The target, heat shock protein HslJ from Brucellaceae (possibly a single domain of it): MPFNFTKLIQPAALSAGLLLASFGATQAAETGIYGNWVAERIQGQKVSAKVQSTLDIAKDGNITGNAGCNQYMGGMEIKGETIKVQPAGSTRMACPPAQMQQDSKFHAALGTVTSWKISKGKLILTDAKKREVLRLKRV

The starting binder, a 117-residue nanobody: EVQLVESGGGLVQTGGSLRLSCTASGSDSGFSNQGWYRQVPGTQYELVAGIDEGGSTLYEDSVKGRFTISRDNAKNTLYLQMNSLKPEDTGMYYCAGYSPARRRWSWGQGTQVTVSS

In silico complex, binder last:
């Protein structure tokens, strides 16, 4: 039974022959997109200093985090710079309005992600029109 | 293909307990992240409790302190111990797990939990 939050669970086994052009100086102990991230911007807006939205991306494609209020789980199919996000759901506790709003914006942004890049040490997640929808710093 | 089968649901009185089990079967490797979800008909799925590959857990606020997720990797079984049940815990409970080999979440067919007043 699929989730109702975001996109359907369609794998795309595209071998987009992406050149992982990050030769030489890799970030310490990671492979680019994988690791623990905290959002700095959501849909172009700075996050509140009092509300954290996190994204933990495992090498197997599993993702977890707190979107602002609620903990969530999901998956990412990562092929080169292309991403398909596979939602799985989140807890549904009530929080103050600012936390609920950021939580909702984070999920909406995450659901539109189709690609990624690293720019000046930040993870930039982009939508199908190459617009930045999430900007995250490594933890 | 992997199959997840839930069991342990049923009718219970307010204040009672149930233990849900979810057994994975089939020719597949294990799951990295696993969780229990519930749905009241006509609503969205709610993550009730989750457990990651390292054993760290998370819980929906309304069940914290009453529900406990655990797993036995040797038996490929995920558990949800539900104590101090309330009528609002009524719903269809599903286990789910992320399969790294298949790059997708797998879901069970669900087990009904009904908590009477």
């Amino acid at each position: 039974m699929p989730f109702n939050f975001t996109k359907l669970i369609q794998p795309a086994a595209l071998s987009a022959g992406l050149l992982l052009a990050s030769f030489g100086a890799t970030q310490a102990a990671e492979t680019g997109i994988y690791g623990n991230w905290v959002a700095e911007r959501i849909q172009g807006q700075k996050v509140s200093a009092k509300v954290q939205s996190t994204l933990d991306i495992a090498k197997d494609g599993n993702i977890t985090g707190n979107a602002g209020c609620n903990q969530y789980m999901g998956g990412m199919e990562i092929k080169g710079e292309t991403i398909k996000v596979q939602p799985a759901g989140s807890t549904r506790m009530a929080c103050p309005p600012a936390q609920m709003q950021q939580d909702s914006k984070f999920h909406a942004a995450l659901g539109t992600v189709t690609s990624w890049k690293i720019s000046k040490g930040k993870l930039i997640l982009t939508d199908a029109k190459k617009r930045e929808v999430l900007r995250l710093k490594r933890v | 293909e992997v199959q997840l089968v839930e069991s342990g649901g049923g009718l219970v009185q307010t204040g009672g307990s149930l233990r849900l089990s979810c057994t994975a079967s089939g020719s597949d490797s294990g799951f990295s992240n696993q969780g229990w979800y519930r749905q009241v008909p006509g609503t969205q799925y709610e993550l009730v409790a989750g457990i990651d590959e390292g054993g760290s857990t998370l819980y929906e606020d309304s069940v914290k302190g009453r529900f406990t997720i655990s797993r036995d990797n040797a038996k490929n079984t995920l558990y949800l111990q539900m104590n101090s049940l309330k009528p609002e815990d009524t719903g269809m409970y599903y286990c789910a797990g992320y399969s790294p080999a298949r790059r997708r979440w797998s879901w069970g067919q669900g087990t009904q939990v009904t908590v009477s007043s």

The site was a stretch of HslJ strands, covering G61 to T64, Q71 to K79, Q86, A88 and G89, bordered by the loop residues D60 and S90 to M93. The nanobody's CDR loops met the area around D60, N62 and M73, while its framework lay against A88 to M93. Nanobody residues are numbered sequentially along the chain, not by an antibody scheme.

Every structure and binding effect described here was computed, and none was measured. Each trial mutated the baseline, meaning the best design up to that point, and was compared with it.

## Trial 1: Y98F

Y98F, in CDR3, left predicted binding about the same. The tyrosine had rested against the target's D60, G61 and N62 and hydrogen-bonded to the backbone of D60. Phenylalanine, lacking the hydroxyl, gave up that bond but kept the packing and also touched G75. Nearby, the binder's N33 lost its hydrogen bond to the target's N62. The ring seemed to matter more than the hydroxyl, but with nothing gained overall, Y98 stayed.

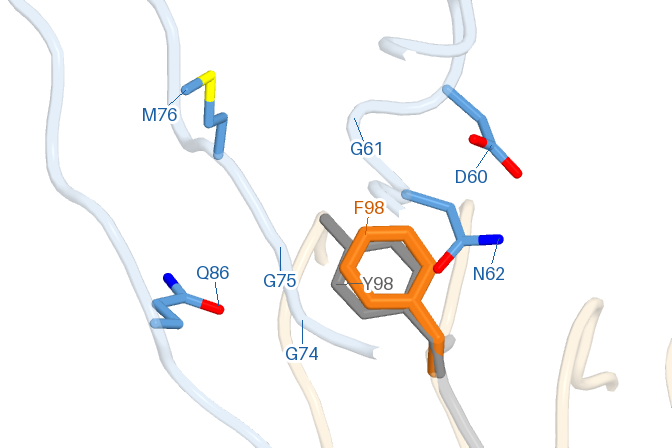
Y98F beside target D60, G61, N62 and G75, with the old side chain in gray, the new one in orange and target residues in blue. Dashes in these pictures mark polar contacts in a single prediction; the discussion ignores those that don't recur across predictions.

## Trial 2: S32L

The CDR1 mutation S32L gave a poorer predicted binder. Serine had formed a hydrogen bond with the target's D60, which leucine's side chain cannot do. The variant could not be placed reliably on the target, so its contacts were unknown, though a bulky, greasy group is plausibly a poor neighbor for a carboxylate.

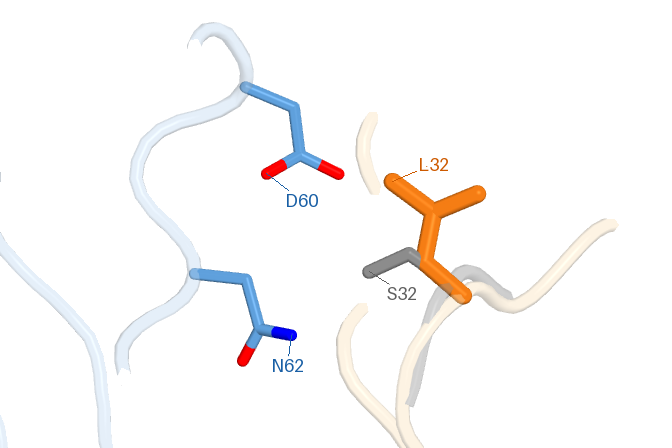
S32L laid onto the earlier design's pose, near target D60 and N62.

## Trial 3: N33D

N33D, the next position along CDR1, was predicted to diminish binding. Asparagine had hydrogen-bonded to the target's N62 and lain against both it and M73. No dependable model of the new complex emerged. Aspartate has nearly the same shape as asparagine, so the likely problem was its charge, which would be costly to bury beside a methionine.

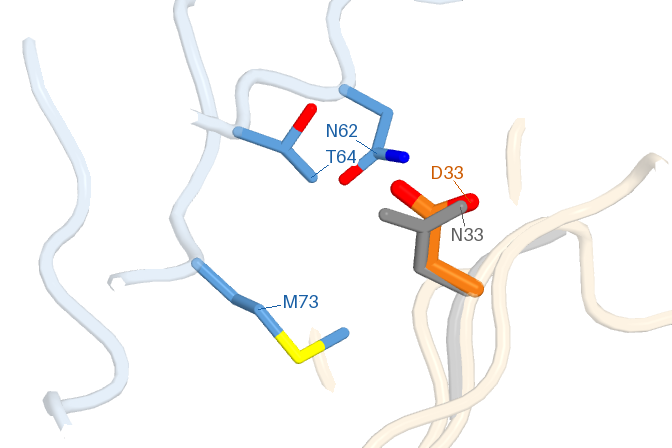
N33D overlaid on the earlier pose, with target N62, T64 and M73.

## Trial 4: L58N

In CDR2, L58N was predicted to destabilize the complex. Leucine had leaned on the target's Q71, and the variant's position on the target was too uncertain to show what replaced that contact. Although glutamine ends in a polar amide, its stem offers nonpolar surface, which leucine may have covered better than asparagine could.

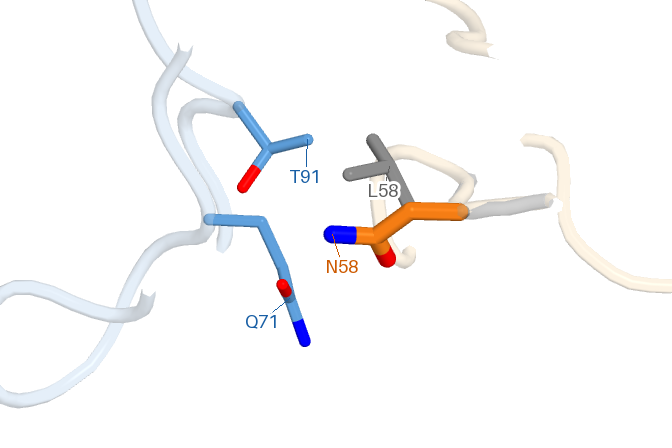
L58N superimposed on the earlier pose, next to target Q71 and T91.

## Trial 5: Y98L

Y98L was probably a poorer predicted binder, though the result carried some doubt. It removed both the hydrogen bond to the target's D60 backbone and the ring that lay over D60, G61 and N62, and it yielded no trustworthy binding geometry. Since phenylalanine had been tolerated, the loss of the flat aromatic surface was the likelier cause. The starting design remained the baseline.

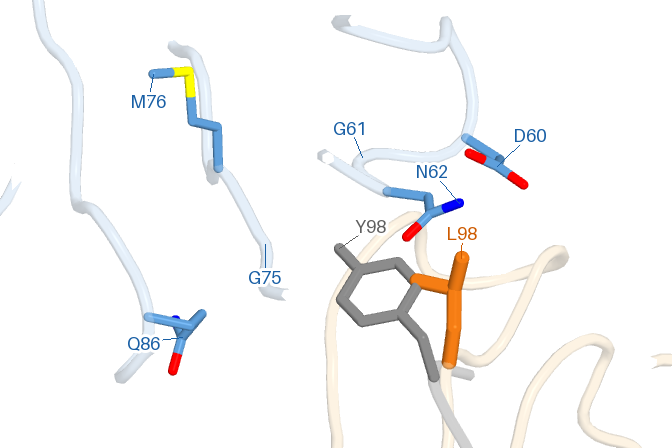
Y98L with target D60, G61, N62, G75, M76 and Q86.

## Trial 6: D52N

D52N, in CDR2, produced a far better predicted binder and became the baseline. Neither aspartate nor asparagine made a lasting contact with the target. Elsewhere, the backbone of the binder's Y45 gained a hydrogen bond to the target's R92, and the binder's N33 slipped off M73.

Those small shifts did not readily explain so large an effect. One possibility is electrostatic: the neighboring binder residue E53 already sat near the target's D60, and removing a negative charge from this loop may have eased the repulsion.

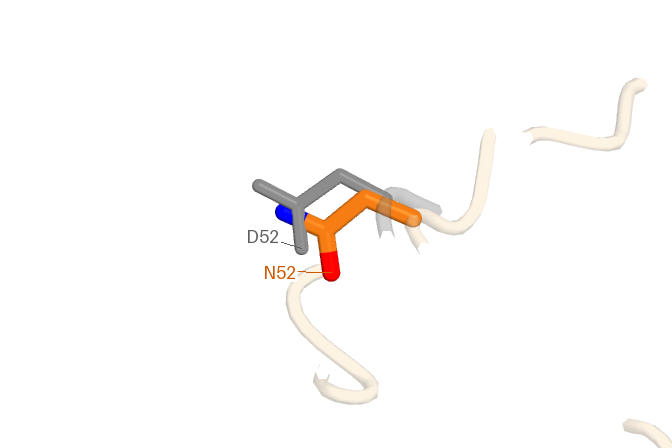
D52N, with no target residue close enough to be drawn.

## Trial 7: S32R

With S32R, predicted binding fell sharply. Arginine might seem a natural partner for the target's D60, but it replaced serine's hydrogen bond with no interaction that could be modelled reliably. Taken with S32L, this suggested that position 32 had little room for a larger side chain, even one of complementary charge.

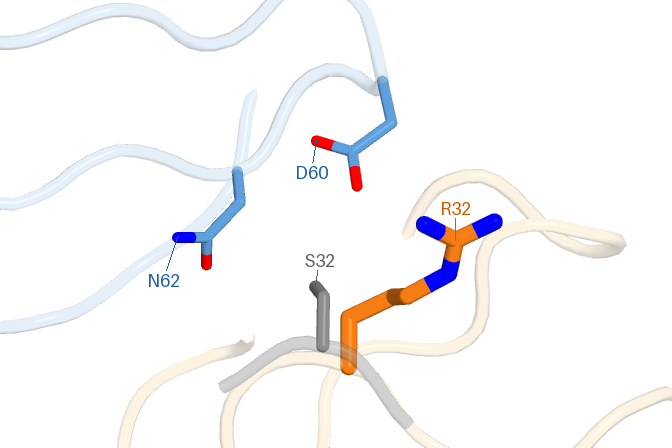
S32R near target D60 and N62.

## Trial 8: R104K

The CDR3 swap R104K made no appreciable difference to predicted binding. Arginine only grazed the target's Q86, and lysine did the same while keeping the positive charge. The exact shape of this peripheral side chain seemed unimportant, and R104 was retained.

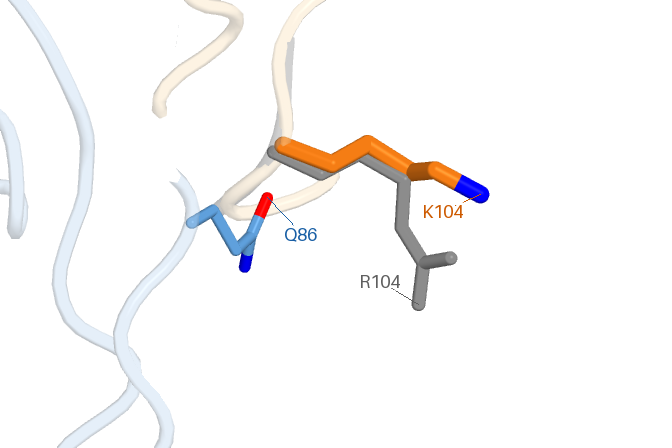
R104K alongside target Q86.

## Trial 9: G54D

G54D was predicted to weaken binding and was dropped. This CDR2 position had no persistent contact with the target before or after, so any explanation is indirect. The mutation put a negative charge back into the loop that had benefited from D52N, which fits the idea of repulsion from the target's D60. Losing glycine's backbone freedom could also have strained the turn.

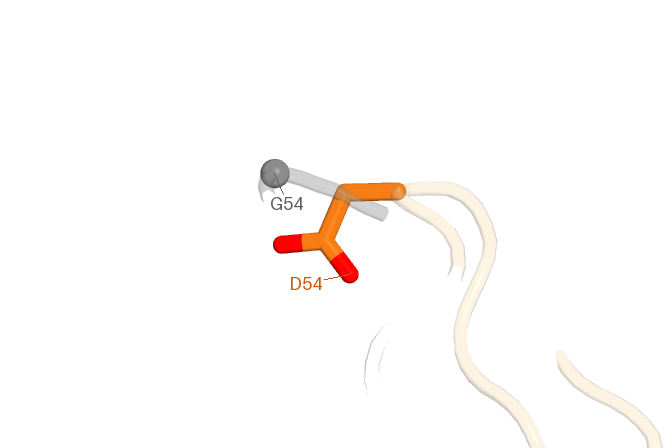
G54D, with no target residue near enough to appear.

## Trial 10: Y98W

Y98W was predicted to boost binding greatly, and it joined D52N in the baseline. In the preceding design, tyrosine had covered the target's D60, G61, N62 and G75. Tryptophan no longer packed against D60 but still hydrogen-bonded to its backbone, kept the other contacts and extended to M76 and Q86. The binder's L47 and R103 also picked up the target's Y72 and E77, respectively, while the binder's E60 stopped packing against R92.

Glycines leave a strand's backbone exposed, offering a flat surface on which a ring can lie. That would explain the series at this position: leucine probably fell short, phenylalanine matched tyrosine, and the broader indole did best.

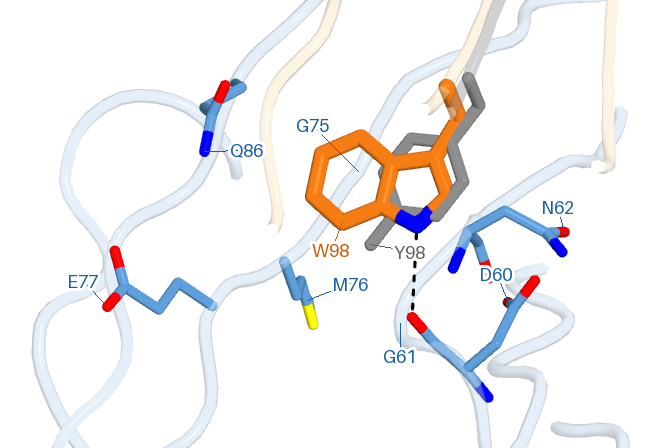
Y98W among target D60, G61, N62, G75, M76, E77 and Q86.

## Trial 11: N33L

N33L was predicted to stabilize the complex and was carried forward. By this stage, asparagine touched only the target's N62, to which it was hydrogen-bonded. Leucine gave up the bond but nestled against N62, T64 and M73. Nonpolar contact with the methionine and threonine apparently outweighed the lost polar interaction, a reading that also fits the poorer result with aspartate.

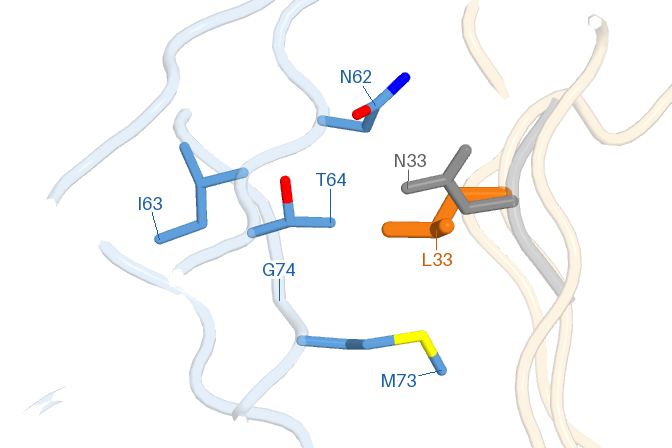
N33L facing target N62, T64 and M73.

## Trial 12: L33Y

Going on to L33Y gave a much poorer predicted binder, so leucine stayed. Tyrosine touched the same target residues, N62, T64 and M73, but the surroundings changed. The binder's S32 lost a hydrogen bond to N62, and its Y37 and L47 came away from M73 and Y72, respectively, although W98 gained contact with D60. The larger ring may have propped the surfaces apart, at the expense of neighboring interactions.

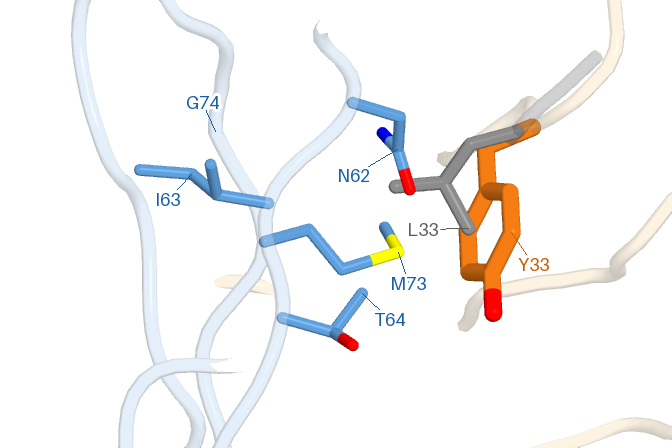
L33Y against target N62, T64 and M73.

## Trial 13: E53D

Predicted binding was essentially unchanged by E53D in CDR2. Glutamate had placed a negative charge near the target's D60, and aspartate did too. Shortening the side chain left the like charges close together, so the trial did not test whether removing that charge would help. E53 was kept.

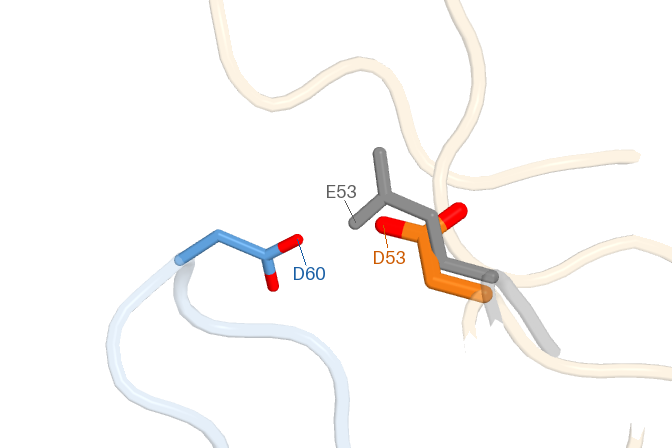
E53D near target D60.

## Trial 14: R103Y

R103Y, in CDR3, was neither a better nor a poorer predicted binder, and it was not adopted. Both residues lay against the target's E77 and hydrogen-bonded through their backbone to Q86. A backbone bond can survive a change of side chain, and arginine's charge apparently offered no net advantage beside the glutamate.

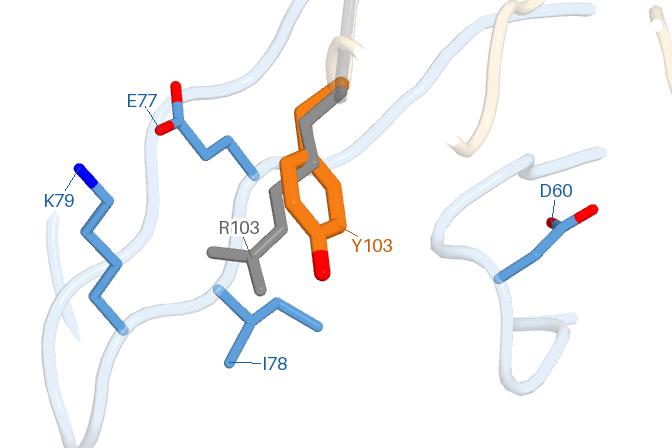
R103Y with target D60, E77, I78 and K79.

## Trial 15: D28G

The CDR1 mutation D28G had no clear effect on predicted binding, and the baseline stood. Neither residue made a stable contact with the target. Unlike D52N, this removal of a negative charge brought no benefit, suggesting that the location of a charge mattered more than the nanobody's net charge.

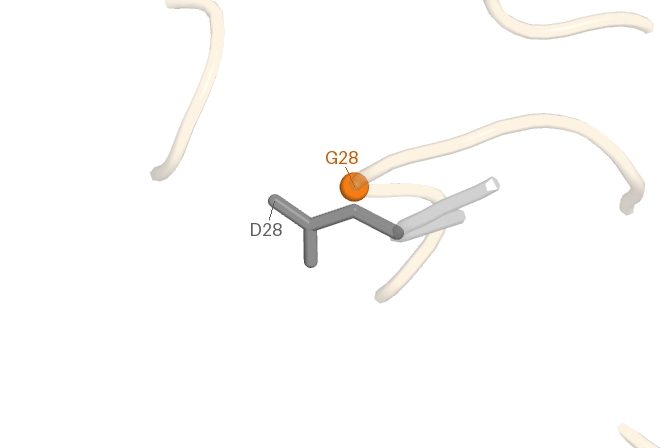
D28G, with no target residue within drawing range.

## The final design

The best design overall carried N33L/D52N/Y98W. It was a far better predicted binder than the starting nanobody, and its interface was modelled with confidence.

Its sequence: EVQLVESGGGLVQTGGSLRLSCTASGSDSGFSLQGWYRQVPGTQYELVAGINEGGSTLYEDSVKGRFTISRDNAKNTLYLQMNSLKPEDTGMYYCAGWSPARRRWSWGQGTQVTVSS

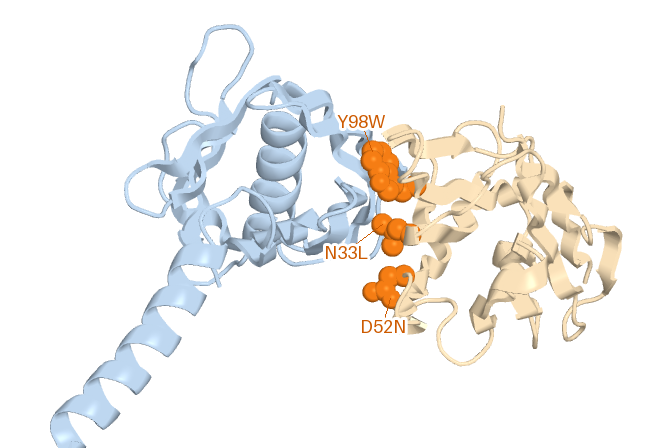
The whole final complex, with the target in pale blue, the binder in pale orange and the side chains that differ from the start as orange spheres.

## What HslJ wants from a binder

The predictions favored a broad aromatic residue at binder position 98, with tryptophan lying over the target's G61 and G75 and bonding to the backbone of D60. At position 33 they favored a medium-sized hydrophobe, leucine, against N62, T64 and M73. Position 32 did best as a small, polar serine bonded to D60 and N62, position 58 as leucine against Q71 and M73, and position 52 as neutral asparagine.

The rest of the modelled interface included the binder's Y37, L47 and W105 around the target's M73 and A88 to T91, and its Q44, E46, E60 and D61 along T91 to M93. These were never mutated, so their preferences remain untested. Positions 28, 53, 103 and 104 tolerated the substitutions tried.

The predictions argued against larger side chains at 32, tyrosine at 33, a polar replacement at 58 and, less firmly, loss of the ring at 98. They also disfavored aspartate at 33, 52 and 54, even though the last two made no steady contact with the target.